Shaping a nanobody against a MarR family regulator

How does a binder grip a surface that mixes small nonpolar side chains with hydroxyls, amides and flexible, charged arginines? Nonpolar atoms gain from being covered, but a polar group that gives up its water needs a partner in return. That is the problem at this site on a MarR family winged helix-turn-helix transcriptional regulator from Alphaproteobacteria. All structures and binding outcomes here are computed, and none has been tested by experiment.

The target sequence is: MAPAGLSVSQFSILSLLQAYQSLKITSLAEMLSMERTTLVRALKPLQAAGWIVAGRADSGRAFDVTLSPSGDAKVAEAIPLWKSAQDAFEREVGQDRAVRIRDEILELNLGG

The starting nanobody is: EVQLVESGGGLVQAGGSLRLSCVASGITFSNYALAWYRQPPGNERDWVATIFDDEINYADSVKGRFTVSRDNAKNTLYLQMNSLEPEDTATYYCWDHRGRIWGQGTLVTVSS

Backbone model:
């Protein structure tokens, strides 16, 4: 399932950046339960698309990751499509089961 | 405090070239991710290119025709636009990711 042409990881990354404006790579990796190197690789396509920008170069690498204006527009486009896909999933498997599945996924993502 | 001033726009025939400038004040230019956006008449702003450190990313529509560069001593970002097409007609804006500040824009009109 790829609403708006985004993977689950890509949508999750962009959504967190919309909510928090700017995040350090370490914080973003922790929130997504990703290894830092995995996150850096996942960020490259988003950067190539112009949806994210790095905040500082003085450390020799990006410290903050920020949602760009075009990234903000992409998330705004994606949210209703993502919601429609979630609603369709709930209709297929039932609301109670969908909530349990979502809760289990969230519990897995709280690990660090 | 942070100010971005674009210049270099004008009227040009299809196939022609222009170089846009964006002069920045109130920031340490080498530490910032900067971008060019454009707004065609009656449309939303579209991402054109982003520069961060030594990494430059371009929208597919301008790859091979536009080149971004910067002069840190002059606190100036450049956009060299070659092989211009009527679809490139737009107001071009400089964007600073940290300050989230737009310049005033410079109009580029490409005639057929």
């Amino acid at each position: 399932m790829a609403p708006a042409g985004l993977s689950v990881s890509q949508f999750s990354i962009l959504s967190l950046l919309q909510a928090y404006q700017s995040l350090k790579i370490t914080s973003l990796a922790e929130m997504l339960s990703m290894e830092r190197t995995t996150l850096v690789r996942a960020l490259k396509p988003l950067q190539a698309a112009g949806w994210i920008v790095a905040g500082r170069a003085d450390s020799g690498r990006a410290f903050d990751v920020t949602l760009s204006p075009s990234g903000d527009a992409k998330v705004a486009e994606a949210i209703p499509l993502w919601k429609s896909a979630q609603d369709a999933f709930e209709r297929e498997v039932g609301q109670d089961r969908a909530v349990r599945i979502r809760d289990e996924i969230l519990e897995l993502n709280l690990g660090g | 405090e942070v100010q971005l001033v674009e210049s270099g726009g004008g009227l040009v025939q299809a196939g022609g070239s222009l170089r846009l400038s964006c002069v920045a004040s109130g920031i340490t230019f080498s530490n910032y991710a900067l971008a060019w956006y454009r707004q065609p008449p009656g449309n939303e702003r579209d991402w054109v290119a982003t520069i961060f450190d030594d990494e430059i990313n371009y929208a597919d529509s301008v790859k091979g025709r536009f080149t971004v560069s910067r002069d840190n001593a002059k606190n100036t970002l450049y956009l060299q636009m070659n092989s211009l097409e009527p679809e490139d007609t737009a107001t071009y804006y400089c964007w600073d990711h940290r300050g989230r500040i737009w310049g005033q824009g410079t109009l580029v009109t490409v005639s057929s």

Numbering runs sequentially along each chain, with no antibody scheme. Each variant is built on, and compared with, the incumbent, the best design so far.

At the start, the binder's framework residues Y37 and W102 and its CDR3 residue W95 gather around target P69, and Y37 also hydrogen-bonds to target S70. Framework W47 lies over target A48, A49 and G50, while CDR2 and CDR3 reach the target's strands.

The first variant combines D53I in CDR2 with W95R in CDR3, and its predicted bond with the target is much weaker than the incumbent's. Binder D53 has no lasting contact to lose, whereas W95 rests against target P69. The variant cannot be placed reliably on the target. An aromatic face suits a proline ring, so putting a charge there is a plausible cause, though the two swaps are not separated.

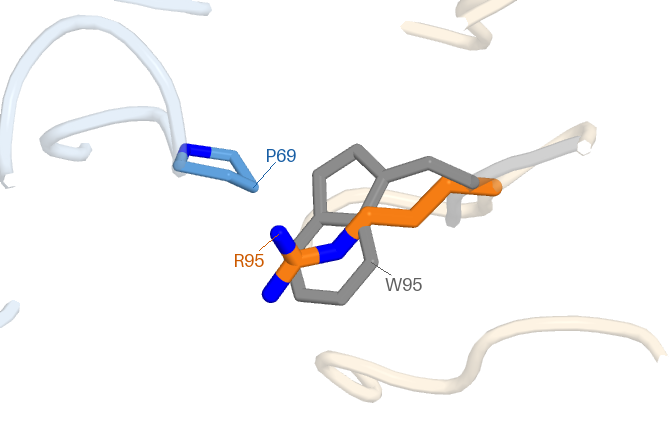
W95R beside target P69, with the variant laid onto the earlier design's pose and the old side chain gray, the new one orange and target residues blue. In every panel, a dashed line is a polar contact in that particular model; the text counts only contacts that most of the models share.

The N57S variant, in CDR2, shows reduced predicted binding. The asparagine lies against target A48, while the shorter serine only grazes Q47 and A48. This position seems to need enough length to reach that helix.

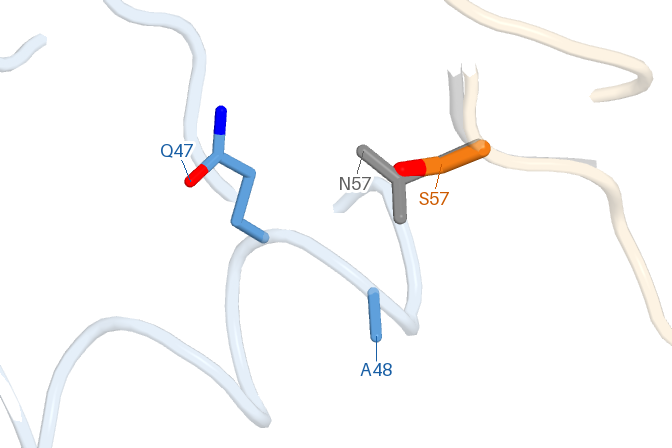
N57S with target Q47 and A48.

For predicted binding, E55W in CDR2 is strongly detrimental. The glutamate forms a salt bridge with target K44, and with tryptophan the model finds no dependable arrangement of the complex. The swap removes a charge and adds a large ring at once, so the bridge itself need not be what matters.

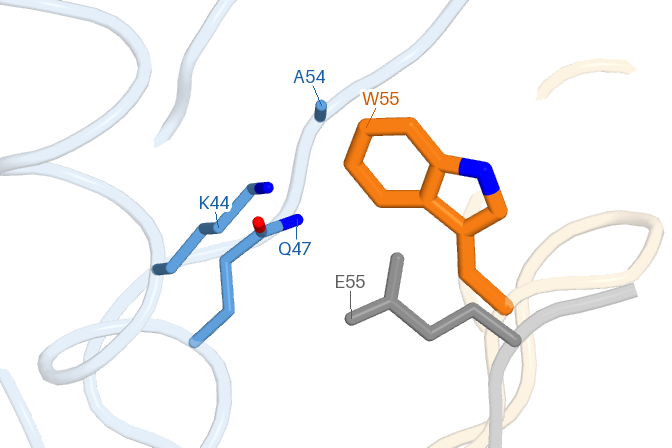
E55W with target K44, Q47 and A54.

With Y32E in CDR1, the binder is a stronger predicted hit and becomes the incumbent. Neither side chain touches the target steadily, and the contacts do not explain the gain. Binder Y37 even loses a hydrogen bond to target S70, and binder E55 loses its bridge to K44. That bridge is evidently dispensable, which makes bulk or lost polarity the likelier trouble with E55W.

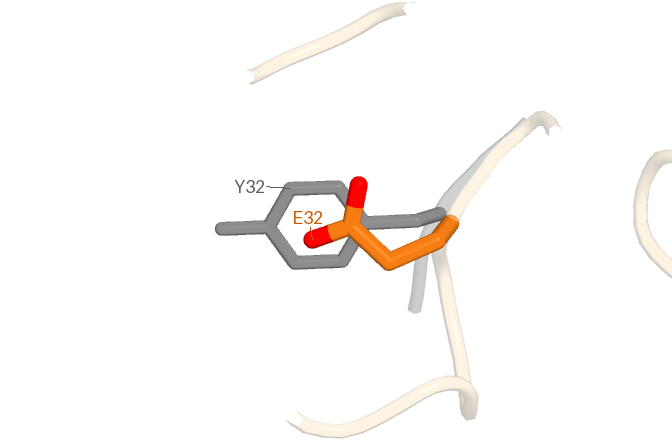
Y32E, with no target residue close enough to be drawn.

With N31D in CDR1 and R98Y in CDR3, the modelled bond is stronger, and both swaps are carried forward. Binder position 31 goes from no steady contact to brushing target R61. At 98, an arginine that skims target A62 gives way to a tyrosine resting against R61, and binder D53 now meets target R56. Adding an acid and removing a positive charge should both suit this arginine-bearing loop, so neither swap can claim the gain alone.

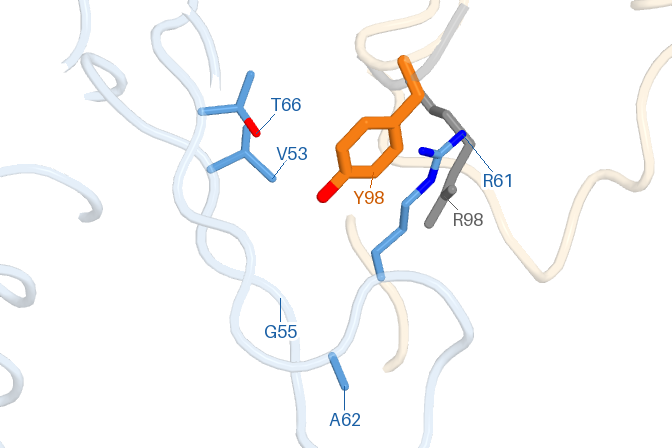
R98Y with target V53, G55, R61, A62 and T66.

The H97F variant, in CDR3, shows essentially unchanged predicted binding, and the incumbent stays. Both rings lie against target V53, T66 and S68, suggesting that a flat ring is what fits here. Binder Y37 regains its hydrogen bond to S70, while binder D53 loses its contact and salt bridge with target R56, and binder N57 leaves A48.

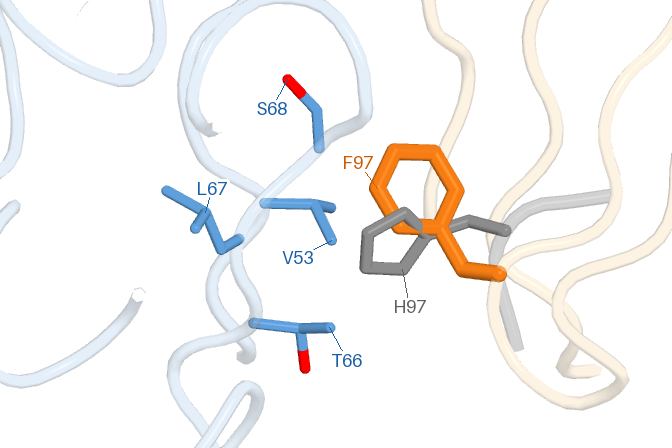
H97F with target V53, T66, L67 and S68.

Together, F52A and D53P in CDR2 and Y98F in CDR3 are detrimental to predicted binding. Binder F52 covers target V53, G55 and R61, but alanine makes no lasting contact. Proline at 53 still touches target R56 but cannot form the aspartate's salt bridge, and the ring at 98 shifts from target R61 to G55. Lost coverage, lost charge or a stiffer backbone could each contribute.

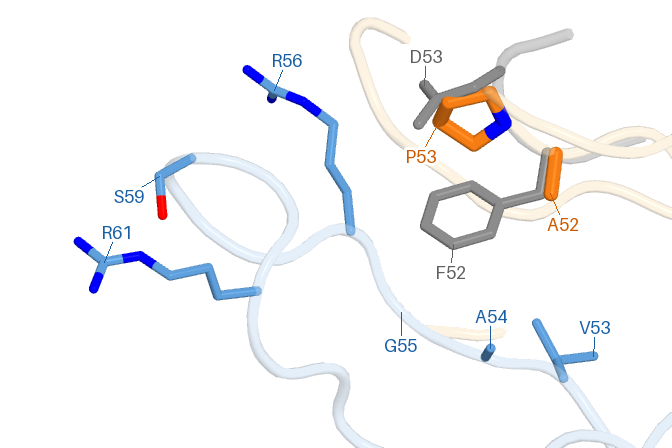
F52A and D53P with target V53, A54, G55, R56, S59 and R61.

The binder with F52V and Y98F is a comparable predicted hit and is not kept. Valine only lightly meets target V53 and A54, F98 stays against R61, and binder H97 loses touch with T66 and S68. Neither the ring at 52 nor the hydroxyl at 98 appears essential, which points to alanine, proline or the combination as the previous variant's difficulty.

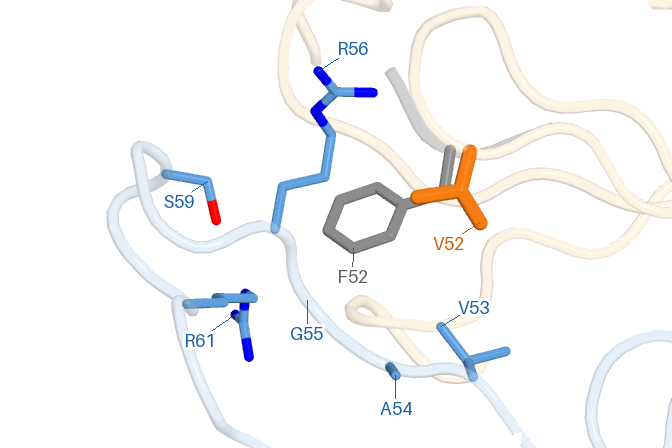
F52V with target V53, A54, G55, R56, S59 and R61.

In the variant with D31N in CDR1 and R100N in CDR3, the predicted bond is far weaker. In the incumbent, binder D31 brushes target R61 and binder R100 hydrogen-bonds to the backbone of target L67. After the swaps, no trustworthy binding geometry emerges. Earlier designs dock with N31, so suspicion falls on shortening R100, although that change is not isolated.

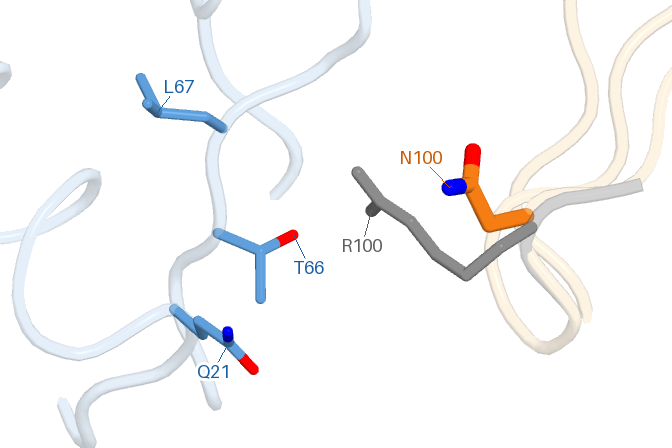
R100N with target Q21, T66 and L67.

The variant pairing A33M in CDR1 with R100D shows sharply reduced predicted binding. Binder A33 sits against target V53, and R100 reaches the L67 backbone; the variant has no reliable placement. Methionine may crowd the valine, and aspartate cannot donate a hydrogen bond as arginine does. Both variants that replace R100 fare badly, but each carries a second swap.

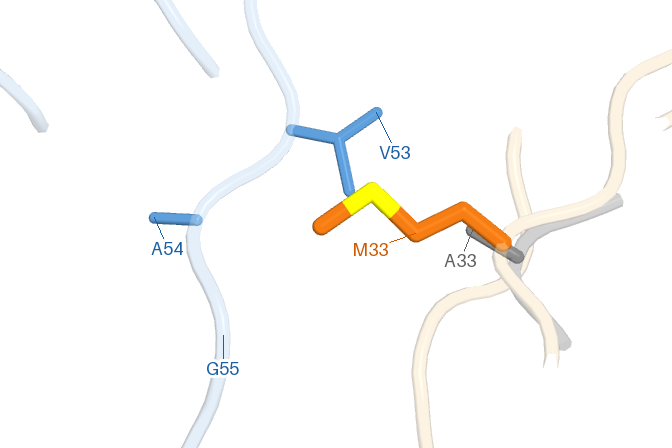
A33M with target V53, A54 and G55, the variant laid onto the earlier design's pose.

For predicted binding, the CDR2 trio F52T, D53G and N57Y is beneficial, giving a new incumbent. Threonine trades the phenylalanine's broad coverage for light touches on target Q47, A54 and R56. Glycine gives up the salt bridge to R56, but also removes an acid that sat near target D58, and binder D31 takes over the bridge. Tyrosine at 57 moves the contact from target A48 to Q47, lying against it and hydrogen-bonding to it, while binder E55 loses its own bond to Q47. The longer residue at 57 fits the lesson of N57S, but the credit belongs to the set.

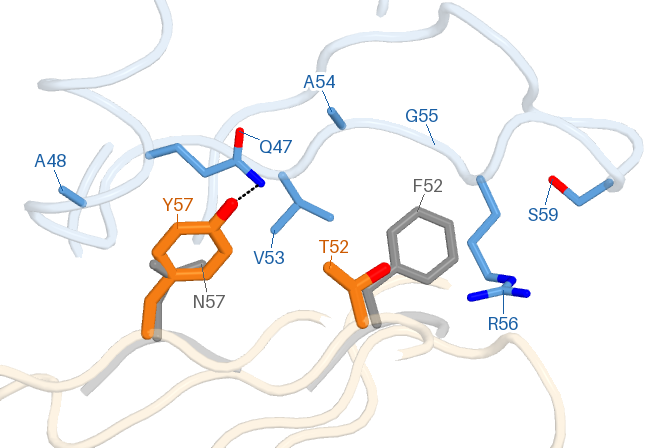
F52T and N57Y with target Q47, A48, V53, A54, G55, R56 and S59.

With S30G in CDR1, the binder is a comparable predicted hit, so serine stays. The serine has no steady contact, whereas the glycine's backbone hydrogen-bonds to target R56. Binder D31 loses its salt bridge to that same arginine, so one interaction may simply replace the other.

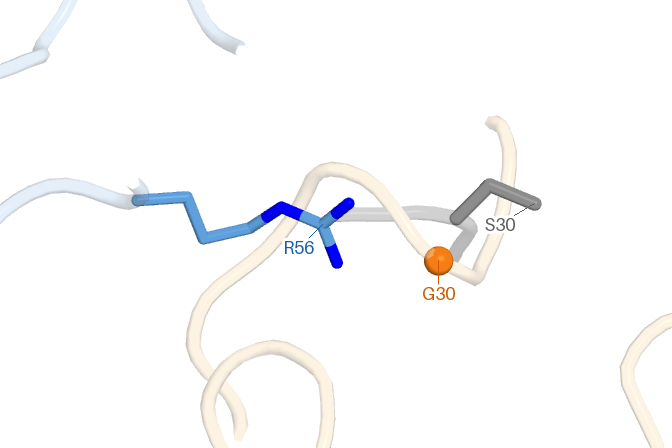
S30G with target R56.

In the H97D variant, the computed bond is much weaker. The histidine rests on target V53 and hydrogen-bonds to T66, and with aspartate the model cannot settle on a complex. Since phenylalanine is tolerated here, the likely problem is replacing a ring with a short, charged group beside a nonpolar valine.

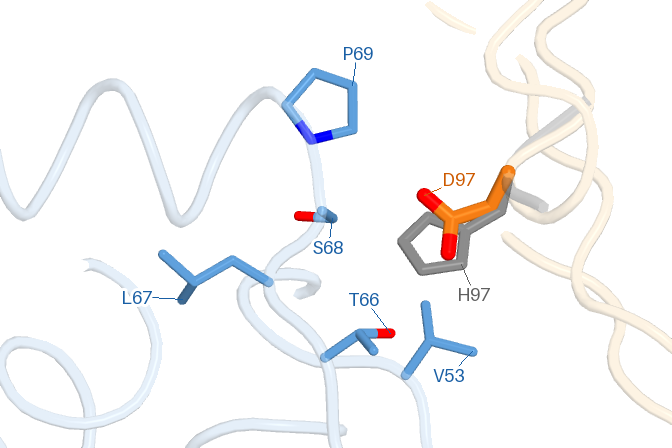
H97D with target V53, T66, L67, S68 and P69, the variant laid onto the earlier design's pose.

The variant with L34M in CDR1 and T52N shows about the same predicted binding and is set aside. Binder position 34 makes no steady contact either way. Asparagine at 52 improves on threonine's light touches, hydrogen-bonding to the backbone of target A54 and leaning on R56, and binder R100 regains its bond to the L67 backbone. The added bonds bring no net gain, perhaps because they replace equally good bonds to water.

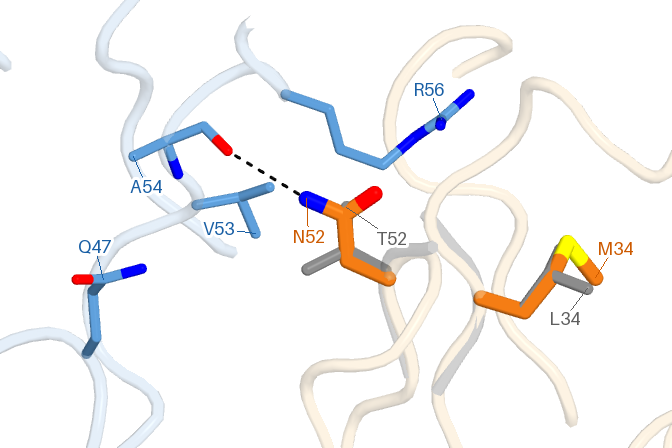
T52N and L34M with target Q47, V53, A54 and R56.

Combining L34M and T52N with E55D is neutral for predicted binding, and the incumbent stands. Binder M34, N52 and R100 behave as in the previous variant. The shorter acid at 55 loses the glutamate's faint touch on target Q47, and binder D31 loses its bridge to R56. Position 55 apparently needs no direct contact.

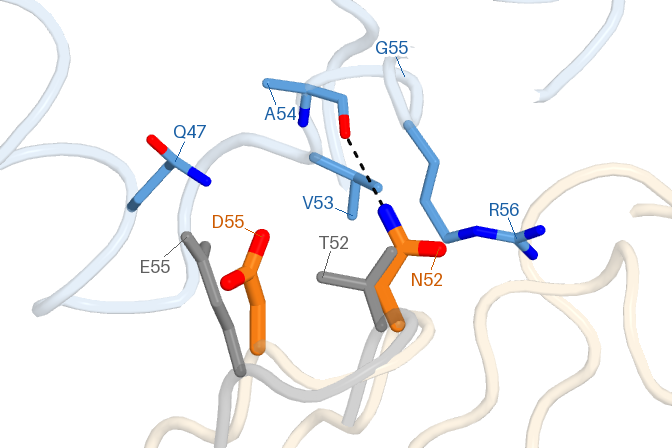
T52N and E55D with target Q47, V53, A54, G55 and R56.

The binder with G99N in CDR3 is a comparable predicted hit and is not adopted. Neither residue holds a contact with the target. Elsewhere, binder R100 gains a salt bridge to target D72 while binder Y57 loses its hydrogen bond to Q47, changes that may offset each other.

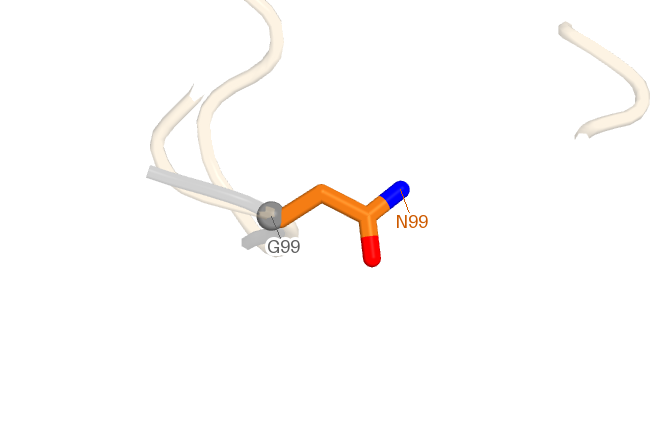
G99N, with no target residue close enough to be drawn.

The best design overall carries N31D, Y32E, F52T, D53G, N57Y and R98Y. It is predicted to bind far better than the start, with a confidently modelled interface.

Its sequence is: EVQLVESGGGLVQAGGSLRLSCVASGITFSDEALAWYRQPPGNERDWVATITGDEIYYADSVKGRFTVSRDNAKNTLYLQMNSLEPEDTATYYCWDHYGRIWGQGTLVTVSS

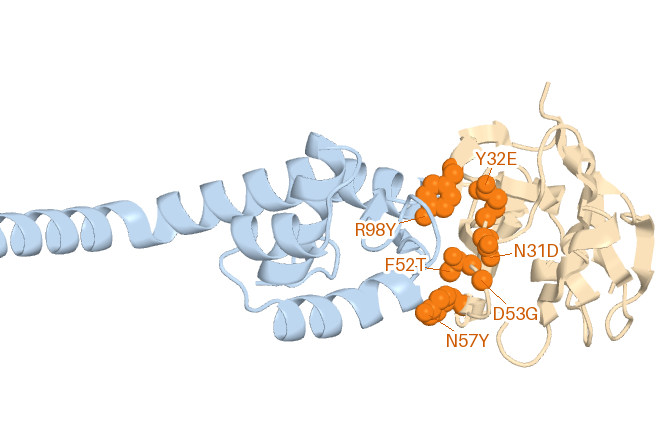
The final complex, with the target pale blue, the binder pale orange and the side chains that differ from the start shown as orange spheres.

The predictions favor a binder that keeps aromatic side chains over the target's small residues: binder Y37, W95 and W102 around target P69, with Y37 bonding to the S70 backbone, and binder W47 across target A48 to G50. Binder position 97 needs a ring, histidine or phenylalanine, against target V53 and T66. At the target's arginine loop, the favored design places binder D31 by R56 and an aromatic residue at 98 against R61, while binder Y57 reaches target Q47. Glutamate at binder 32 is favored for reasons the contacts leave open, and position 52 accepts several side chains.

The predictions argue against an acid at binder 97, tryptophan at 55 and serine at 57. Less certainly, because the swaps come in groups, they warn against replacing binder W95 or R100, enlarging A33, or pairing alanine at 52 with proline at 53. An extra hydrogen bond or salt bridge is not enough by itself to improve predicted binding.